Side-chain changes in a minibinder against a C_GCAxxG_C_C family protein

The target, a C_GCAxxG_C_C family protein from Chloroflexota, had the sequence: MEKSLKAKKRFEETDFSCSQSVFSTLAPDLGMDEENALKIASAFGGGMSRHGEVCGAVTGALMSLGLEFGSASPDNEEKIRIASQKLMHQFKERNGSLLCRELLGYHLIVPEEREKAKESSVFNKVCPLLVKDATELAVKILNKS

The starting design, a 63-residue minibinder, had the sequence: NPLSPDEQLRENAKRAFHDQREAVRIAAQSGDPADKEAARDAYRRFSEEEDKVPLEVDPYRGQ

Predicted structure:
Amino acid sequence: MEKSLKAKKRFEETDFSCSQSVFSTLAPDLGMDEENALKIASAFGGGMSRHGEVCGAVTGALMSLGLEFGSASPDNEEKIRIASQKLMHQFKERNGSLLCRELLGYHLIVPEEREKAKESSVFNKVCPLLVKDATELAVKILNKS
Amino acid sequence: NPLSPDEQLRENAKRAFHDQREAVRIAAQSGDPADKEAARDAYRRFSEEEDKVPLEVDPYRGQ
Repeated sequence: MEKSLKAKKRFEETDFSCSQSVFSTLAPDLGMDEENALKIASAFGGGMSRHGEVCGAVTGALMSLGLEFGSASPDNEEKIRIASQKLMHQFKERNGSLLCRELLGYHLIVPEEREKAKESSVFNKVCPLLVKDATELAVKILNKS
Repeated sequence: NPLSPDEQLRENAKRAFHDQREAVRIAAQSGDPADKEAARDAYRRFSEEEDKVPLEVDPYRGQ
């Protein structure tokens, strides 16, 4: 099964956030075990803990790029910067925004808006497609190196 | 060959999703309440088209 479909299925069939679904799907092949990937990604759901900021699918993908292209040396950040900017640019071009509150049309930190989002089914219909797209973009960038 | 009825429904939902993403882009750039409402309307149309698509059977469902 392609990684993008696996991440989408994981998001649909578990209670994992979009960031957990993307990162835990990609991380094992990049040298980080699934448990630690789930822990690290856990703060990033709902656009960074429901703050409507950067979409968790995007942050999960960026963490994955960090495992491959990142460096512990502060001098050596060009590869990760280029890869990250490419992912963010391509995701924004395809989906219209990087921000959860803009992508969904609901500001999830406001309880009434989160309830409206649930009632509209936006988490079931939009977020899985964002998870799939971010994972697909990340895989393409990872494979071209 | 022409699309089967199910393939046409999937194509309709894909087009509606594309339109919804475009409306999101417009609203994100403008910040205008009217554009945000148009994006909400585009989502409603996508949701309606998506509801017409037959559910795929998950081979592990029904355990």

The site was a largely helical surface, with a lysine-rich rim around a few hydrophobic residues. From the binder's first helix, Phe17 lay against target Leu129, Arg21 and Arg25 hydrogen-bonded to the backbone of target Leu103 and Glu93, respectively, and Val24 covered target Gly96. From the second helix, Arg40 met target Gly105 and Tyr106, while Tyr43 hydrogen-bonded to the target backbone from Ser120 to Val122 and rested on target Val126. Binder Phe46, Ser47 and Asp51 surrounded target Lys125.

All structures and outcomes here were computed, and none was measured. Each variant was made from the best binder so far, the working design, and compared with it.

Gln20Ile/Ser47Glu made predicted binding much weaker, leaving no reliable model of the complex. Binder Gln20 had only grazed target Leu103, but Ser47 had hydrogen-bonded to target Lys125. Glutamate might seem a natural partner for lysine, yet it may have been too long for this spot. The isoleucine could also have been responsible.

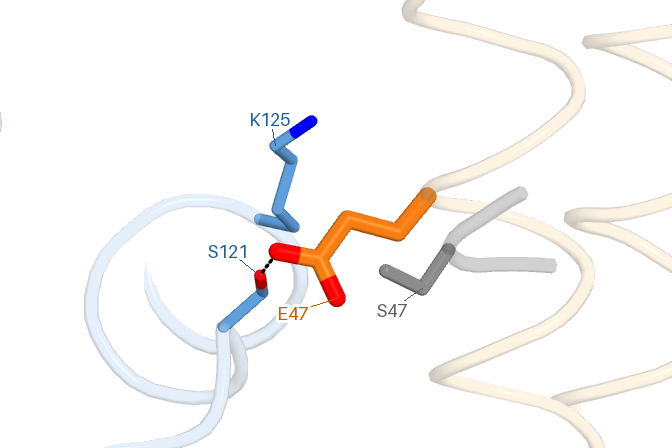
Ser47Glu beside target Ser121 and Lys125, with the old side chain gray, the new one orange and target residues blue. Throughout, dashed lines are the polar contacts of just the one model drawn; the description keeps to bonds found in a majority of the models.

With Arg21Val/Tyr43Glu, the modelled interface deteriorated sharply, and the binder could not be placed with confidence. Valine could not supply Arg21's hydrogen bond to the target backbone, and glutamate put a charge where Tyr43's ring had lain on target Val122 and Val126. Either loss might have sufficed.

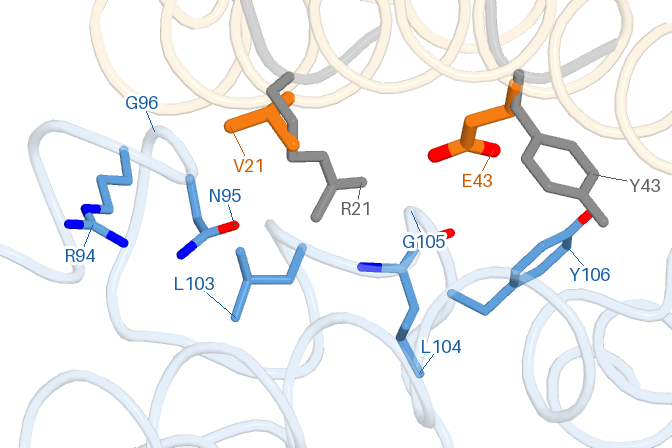
Arg21Val/Tyr43Glu laid onto the earlier pose, with target Arg94 to Gly96 and Leu103 to Tyr106.

Ala28Arg/Asp58Glu was predicted to be very harmful, and its binding mode was uncertain. Binder Ala28 had sat just within reach of target Gly96, Ser97 and Glu102, where arginine may have lacked room. Asp58, in the binder's tail, had made no consistent contact.

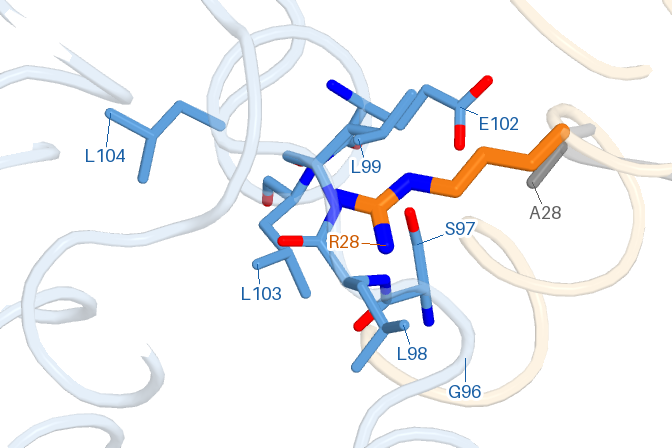
Ala28Arg laid onto the earlier pose, near target Gly96, Ser97 and Glu102.

For Ala28Val/Tyr43Ala, predicted binding was far weaker, with no dependable pose. Alanine removed the ring and hydroxyl that Tyr43 had presented to the target around Ser120 and Val122. This was the likelier cause, although valine also added bulk at binder position 28.

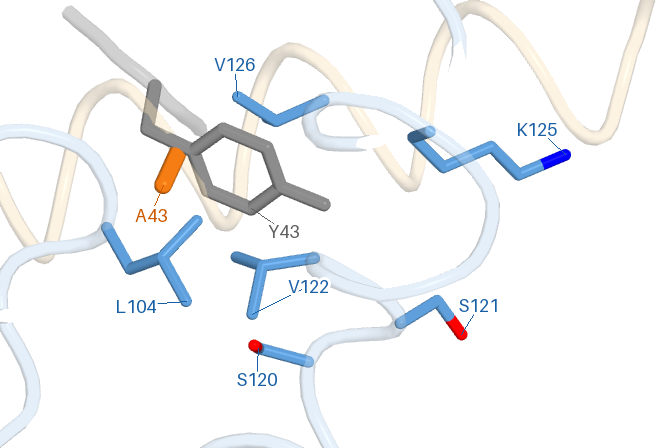
Tyr43Ala near target Ser120, Val122, Lys125 and Val126.

Ala38Phe alone was predicted to be very harmful and gave no convincing complex. Ala38 had no regular contact with the target, so the contacts offered no explanation. The large ring may have disturbed the packing of the binder's own helices.

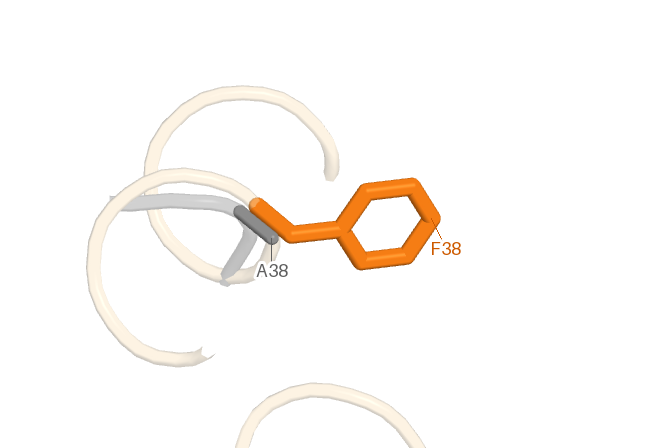
Ala38Phe laid onto the earlier pose, with no target residue close enough to draw.

Arg44Glu made predicted binding stronger. Neither side chain touched the target consistently, although binder Phe17 gained packing against target Val126. Exchanging a positive charge for a negative one on the helix facing target Lys125 plausibly improved longer-range electrostatics. This variant became the working design.

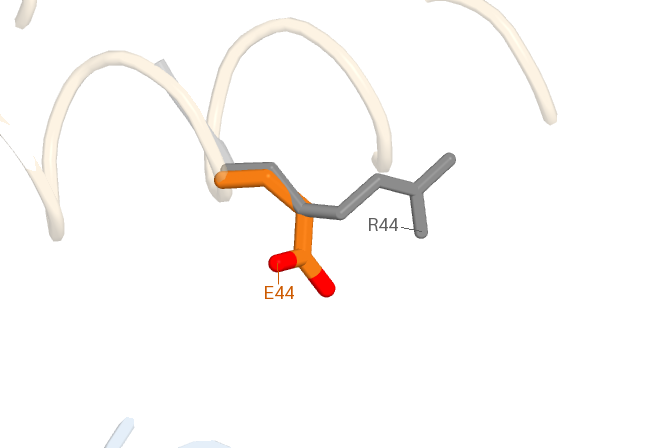
Arg44Glu, with no target residue close enough to draw.

The modelled interface deteriorated with Ala28Leu/Glu50Asp. Leucine lay against target Glu102, as alanine had in the working design, and aspartate formed a salt bridge with target Lys125 where glutamate had packed against it. However, binder Ser47 lost its hydrogen bonds to that lysine, and Arg40 lost its packing on target Tyr106. A new salt bridge thus did not guarantee a better design.

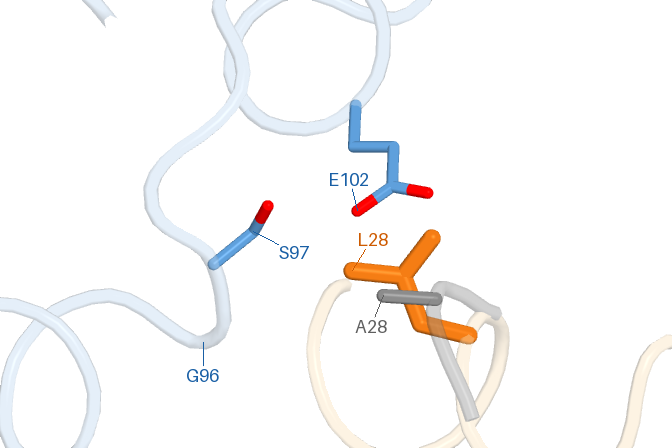
Ala28Leu near target Gly96, Ser97 and Glu102.

Gln20Phe/Tyr60Phe was predicted to be helpful. Binder Phe20 packed against target Val126, a contact that Phe17 gave up. In the tail, Tyr60 had only brushed the target's N-terminal region, whereas Phe60 lay on target Leu129 and made a backbone hydrogen bond with target Lys8. Binder Arg21 gained a hydrogen bond to the backbone of target Arg94, while Ser47 traded its bonds to target Lys125 for packing. Better coverage of hydrophobic surface probably explained the gain, though the two changes could not be separated. Both joined Glu44 in the working design.

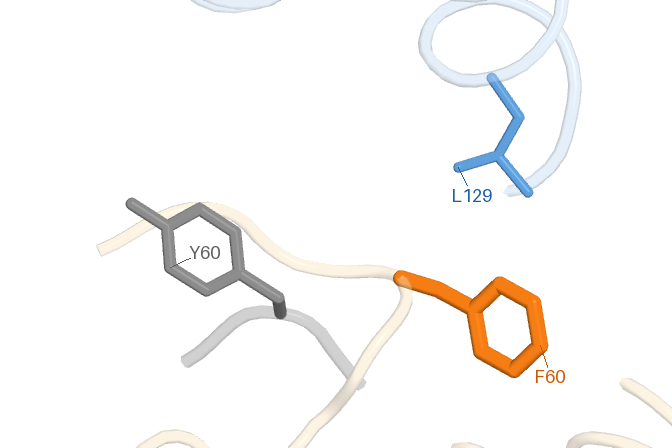
Tyr60Phe beside target Leu129, with the old binder laid onto the new pose.

Predicted binding was much weaker for Arg25Gly/Arg61Lys, which had no trustworthy pose. Binder Arg25 had hydrogen-bonded to the backbone of target Lys92 and Glu93 and covered target Gly96. Glycine removed that side chain and also tends to destabilize helices. It was the stronger suspect, since the other change preserved the positive charge that had lain near target Lys125.

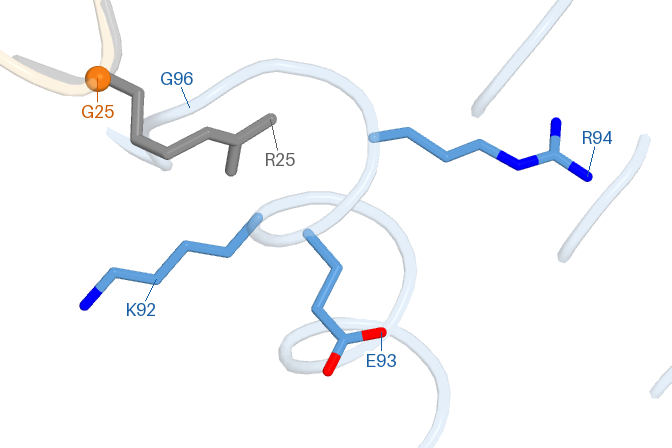
Arg25Gly laid onto the earlier pose, with target Lys92, Glu93, Arg94 and Gly96.

Leu9Ala/Pro59Tyr was predicted to be harmless but no improvement, and was not kept. Neither position held a steady contact with the target, before or after. Binder Ser47 regained its hydrogen bonds to target Lys125, while Arg21 lost its bond to target Arg94 and Tyr43 its packing on the lysine.

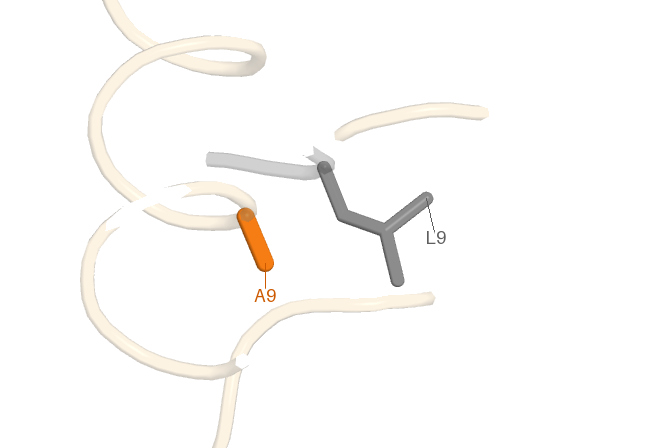
Leu9Ala from the Leu9Ala/Pro59Tyr variant, with no target residue close enough to draw.

Leu9Ala/Gln29Asp left predicted binding about the same, and the working design stood. Both positions were out of contact with the target. Binder Ser47 again recovered its hydrogen bonds as Tyr43 slipped off target Lys125, suggesting that these arrangements were nearly equivalent.

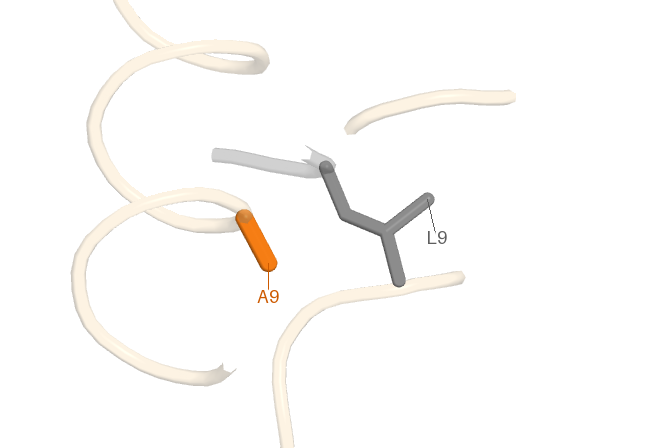
Leu9Ala from the Leu9Ala/Gln29Asp variant, with no target residue close enough to draw.

With Tyr43Leu/Ser47Asn, the modelled interface deteriorated severely and no pose was credible. Leucine was hydrophobic but lacked tyrosine's flat ring and its hydroxyl for bonding to the target backbone. Asparagine also enlarged the residue packed against target Lys125. Every replacement of Tyr43 had now fared badly, though always alongside another change.

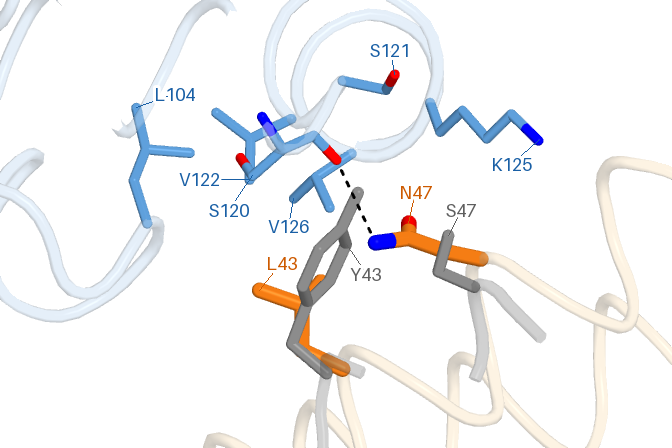
Tyr43Leu/Ser47Asn near target Ser120, Val122, Lys125 and Val126.

Glu50Asp/Asp51Glu weakened predicted binding. Binder position 50 kept a salt bridge with target Lys125, but the longer Glu51 scarcely reached the lysine that Asp51 had paired with. Binder Val24 also left target Gly96, although Arg21 gained a hydrogen bond to target Asn95. Because the swap conserved charge, the placement of the carboxylates appeared to matter.

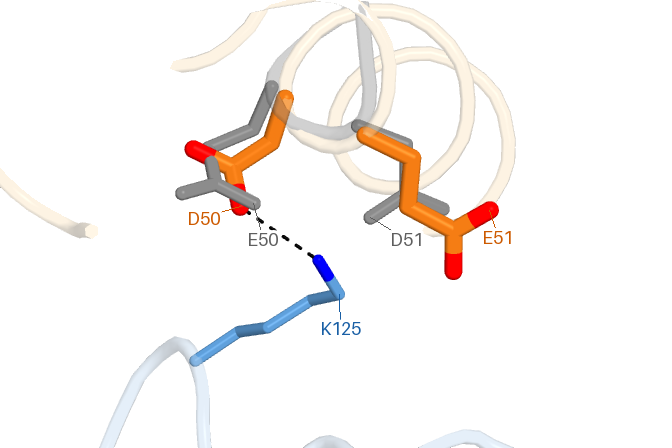
Glu50Asp/Asp51Glu beside target Lys125.

Arg21Lys/Ser47Lys was predicted to be very harmful, and the binder found no well-defined position. Lysine kept Arg21's charge but not the guanidinium group suited to bonding with the backbone of target Arg94. The other lysine replaced a small residue directly against target Lys125, inviting both crowding and repulsion.

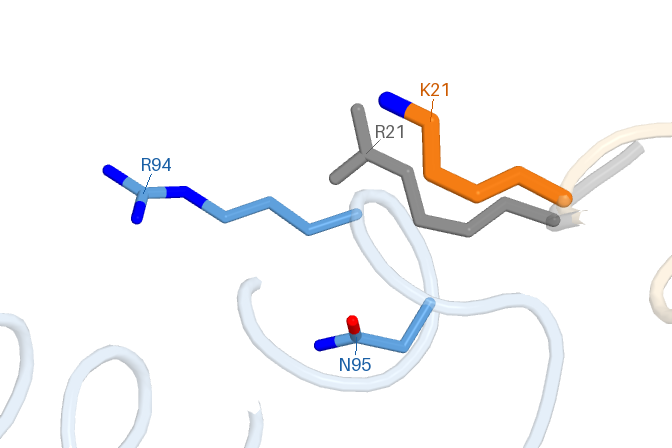
Arg21Lys laid onto the earlier pose, near target Arg94 and Asn95.

Glu48Arg by itself made predicted binding much weaker. Neither side chain had a steady target contact, yet binder Arg21 lost its bond to target Arg94, and Tyr43 and Ser47 lost their packing on target Lys125. The result mirrored Arg44Glu and supported the inference that this part of the second helix was better negative than positive.

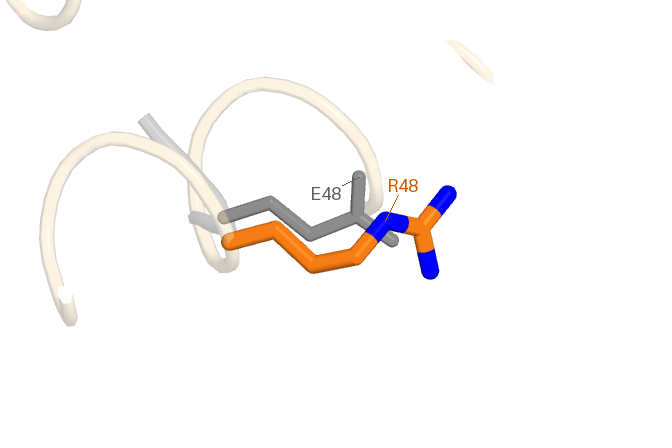
Glu48Arg, with no target residue close enough to draw.

The modelled interface deteriorated greatly with Arg10Lys/Phe20His. Binder position 10 stayed out of contact, but the smaller, more polar His20 only grazed target Leu103 and Val126, where phenylalanine had packed on the valine. Binder Arg21 also came near the like charge of target Arg94. The lost hydrophobic contact was the likelier cause.

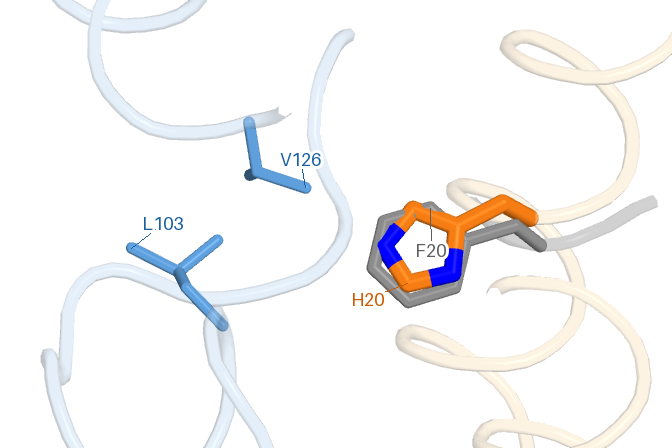
Phe20His near target Leu103 and Val126.

Gln63Met was predicted to be harmless, with no clear benefit, and was not retained. The binder's terminal residue exchanged a glancing contact with target Lys9 for a backbone hydrogen bond with target Lys132, while Arg21 lost its bond to target Arg94.

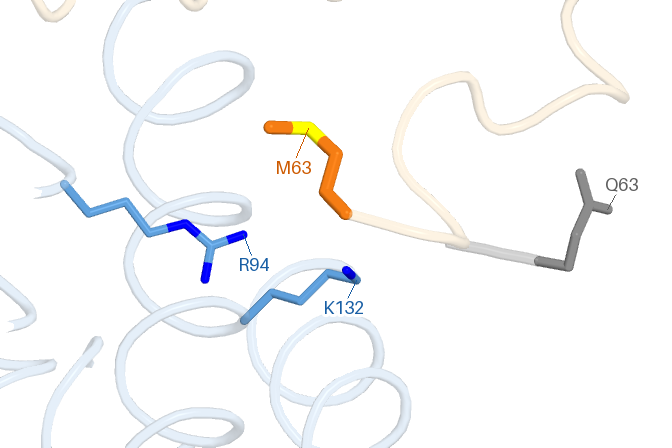
Gln63Met near target Arg94 and Lys132, with the old binder laid onto the new pose.

For Arg21Ser/Arg61Asp, predicted binding was far weaker. Serine touched target Asn95 but did not replace arginine's hydrogen bond, and binder Val24 and Ser47 lost packing on target Leu103 and Lys125, respectively. Asp61 removed a positive charge near that lysine, and binder Asp58 gained a salt bridge with target Lys8. Those apparent gains in the tail probably could not offset the loss of Arg21.

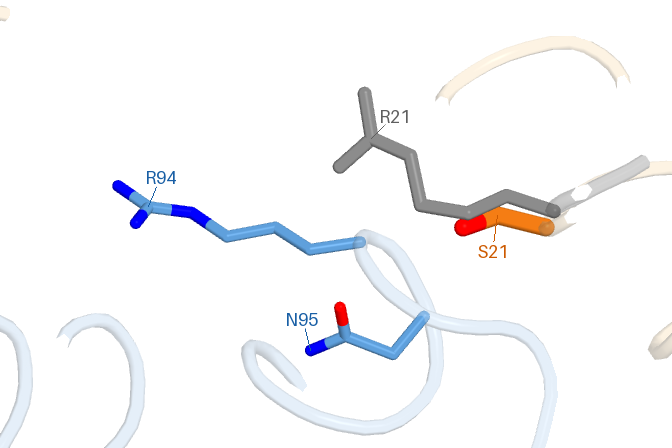
Arg21Ser near target Arg94 and Asn95.

Lys14Leu/Val53Thr improved the modelled interface. Neither position contacted the target consistently, but the tail made new contacts: binder Asp58 formed a salt bridge with target Lys132, Pro59 packed on target Leu129, and Phe60 on target Asp133. Binder Val24 lost its contact with target Leu103. The changes may have acted indirectly by repositioning the tail, and both were kept.

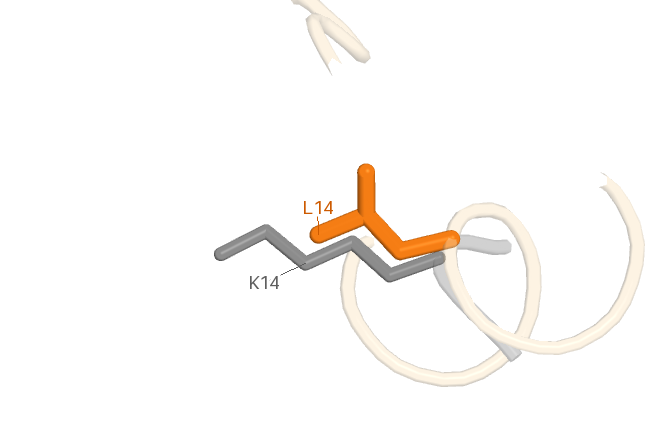
Lys14Leu, with no target residue close enough to draw.

This design, Lys14Leu/Gln20Phe/Arg44Glu/Val53Thr/Tyr60Phe, was the best overall, with a confidently modelled interface and much stronger predicted binding than the start. Its sequence was: NPLSPDEQLRENALRAFHDFREAVRIAAQSGDPADKEAARDAYERFSEEEDKTPLEVDPFRGQ

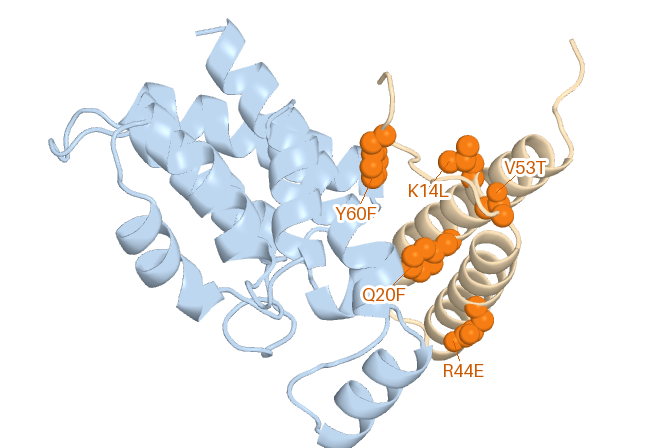
The final complex, with the target pale blue, the binder pale orange and side chains that differ from the start as orange spheres.

The predictions favored a binder that covered target Val126 and Leu129 with nonpolar rings, supplied by Phe17, Phe20, Pro59 and Phe60. They favored tyrosine at binder position 43, combining packing with hydrogen bonds to the backbone of target Ser120 to Val122, and arginines at 21 and 25, with Val24, along target Glu93 to Gly96. Binder Arg40 met target Gly105, Tyr106 and Glu113, though it was never varied.

Around target Lys125, the preferred arrangement was a small serine at binder position 47, flanked by Phe46, Glu50 and Asp51. Acidic Glu56 and Asp58 in the tail paired with target Lys8 and Lys132. Single changes argued against positive charge at binder positions 44 and 48 and against a bulky ring at 38. Paired changes argued, less conclusively, against enlarging residue 28 or 47, placing a polar residue at 20, swapping the acids at 50 and 51, or replacing Arg21, Arg25 or Tyr43.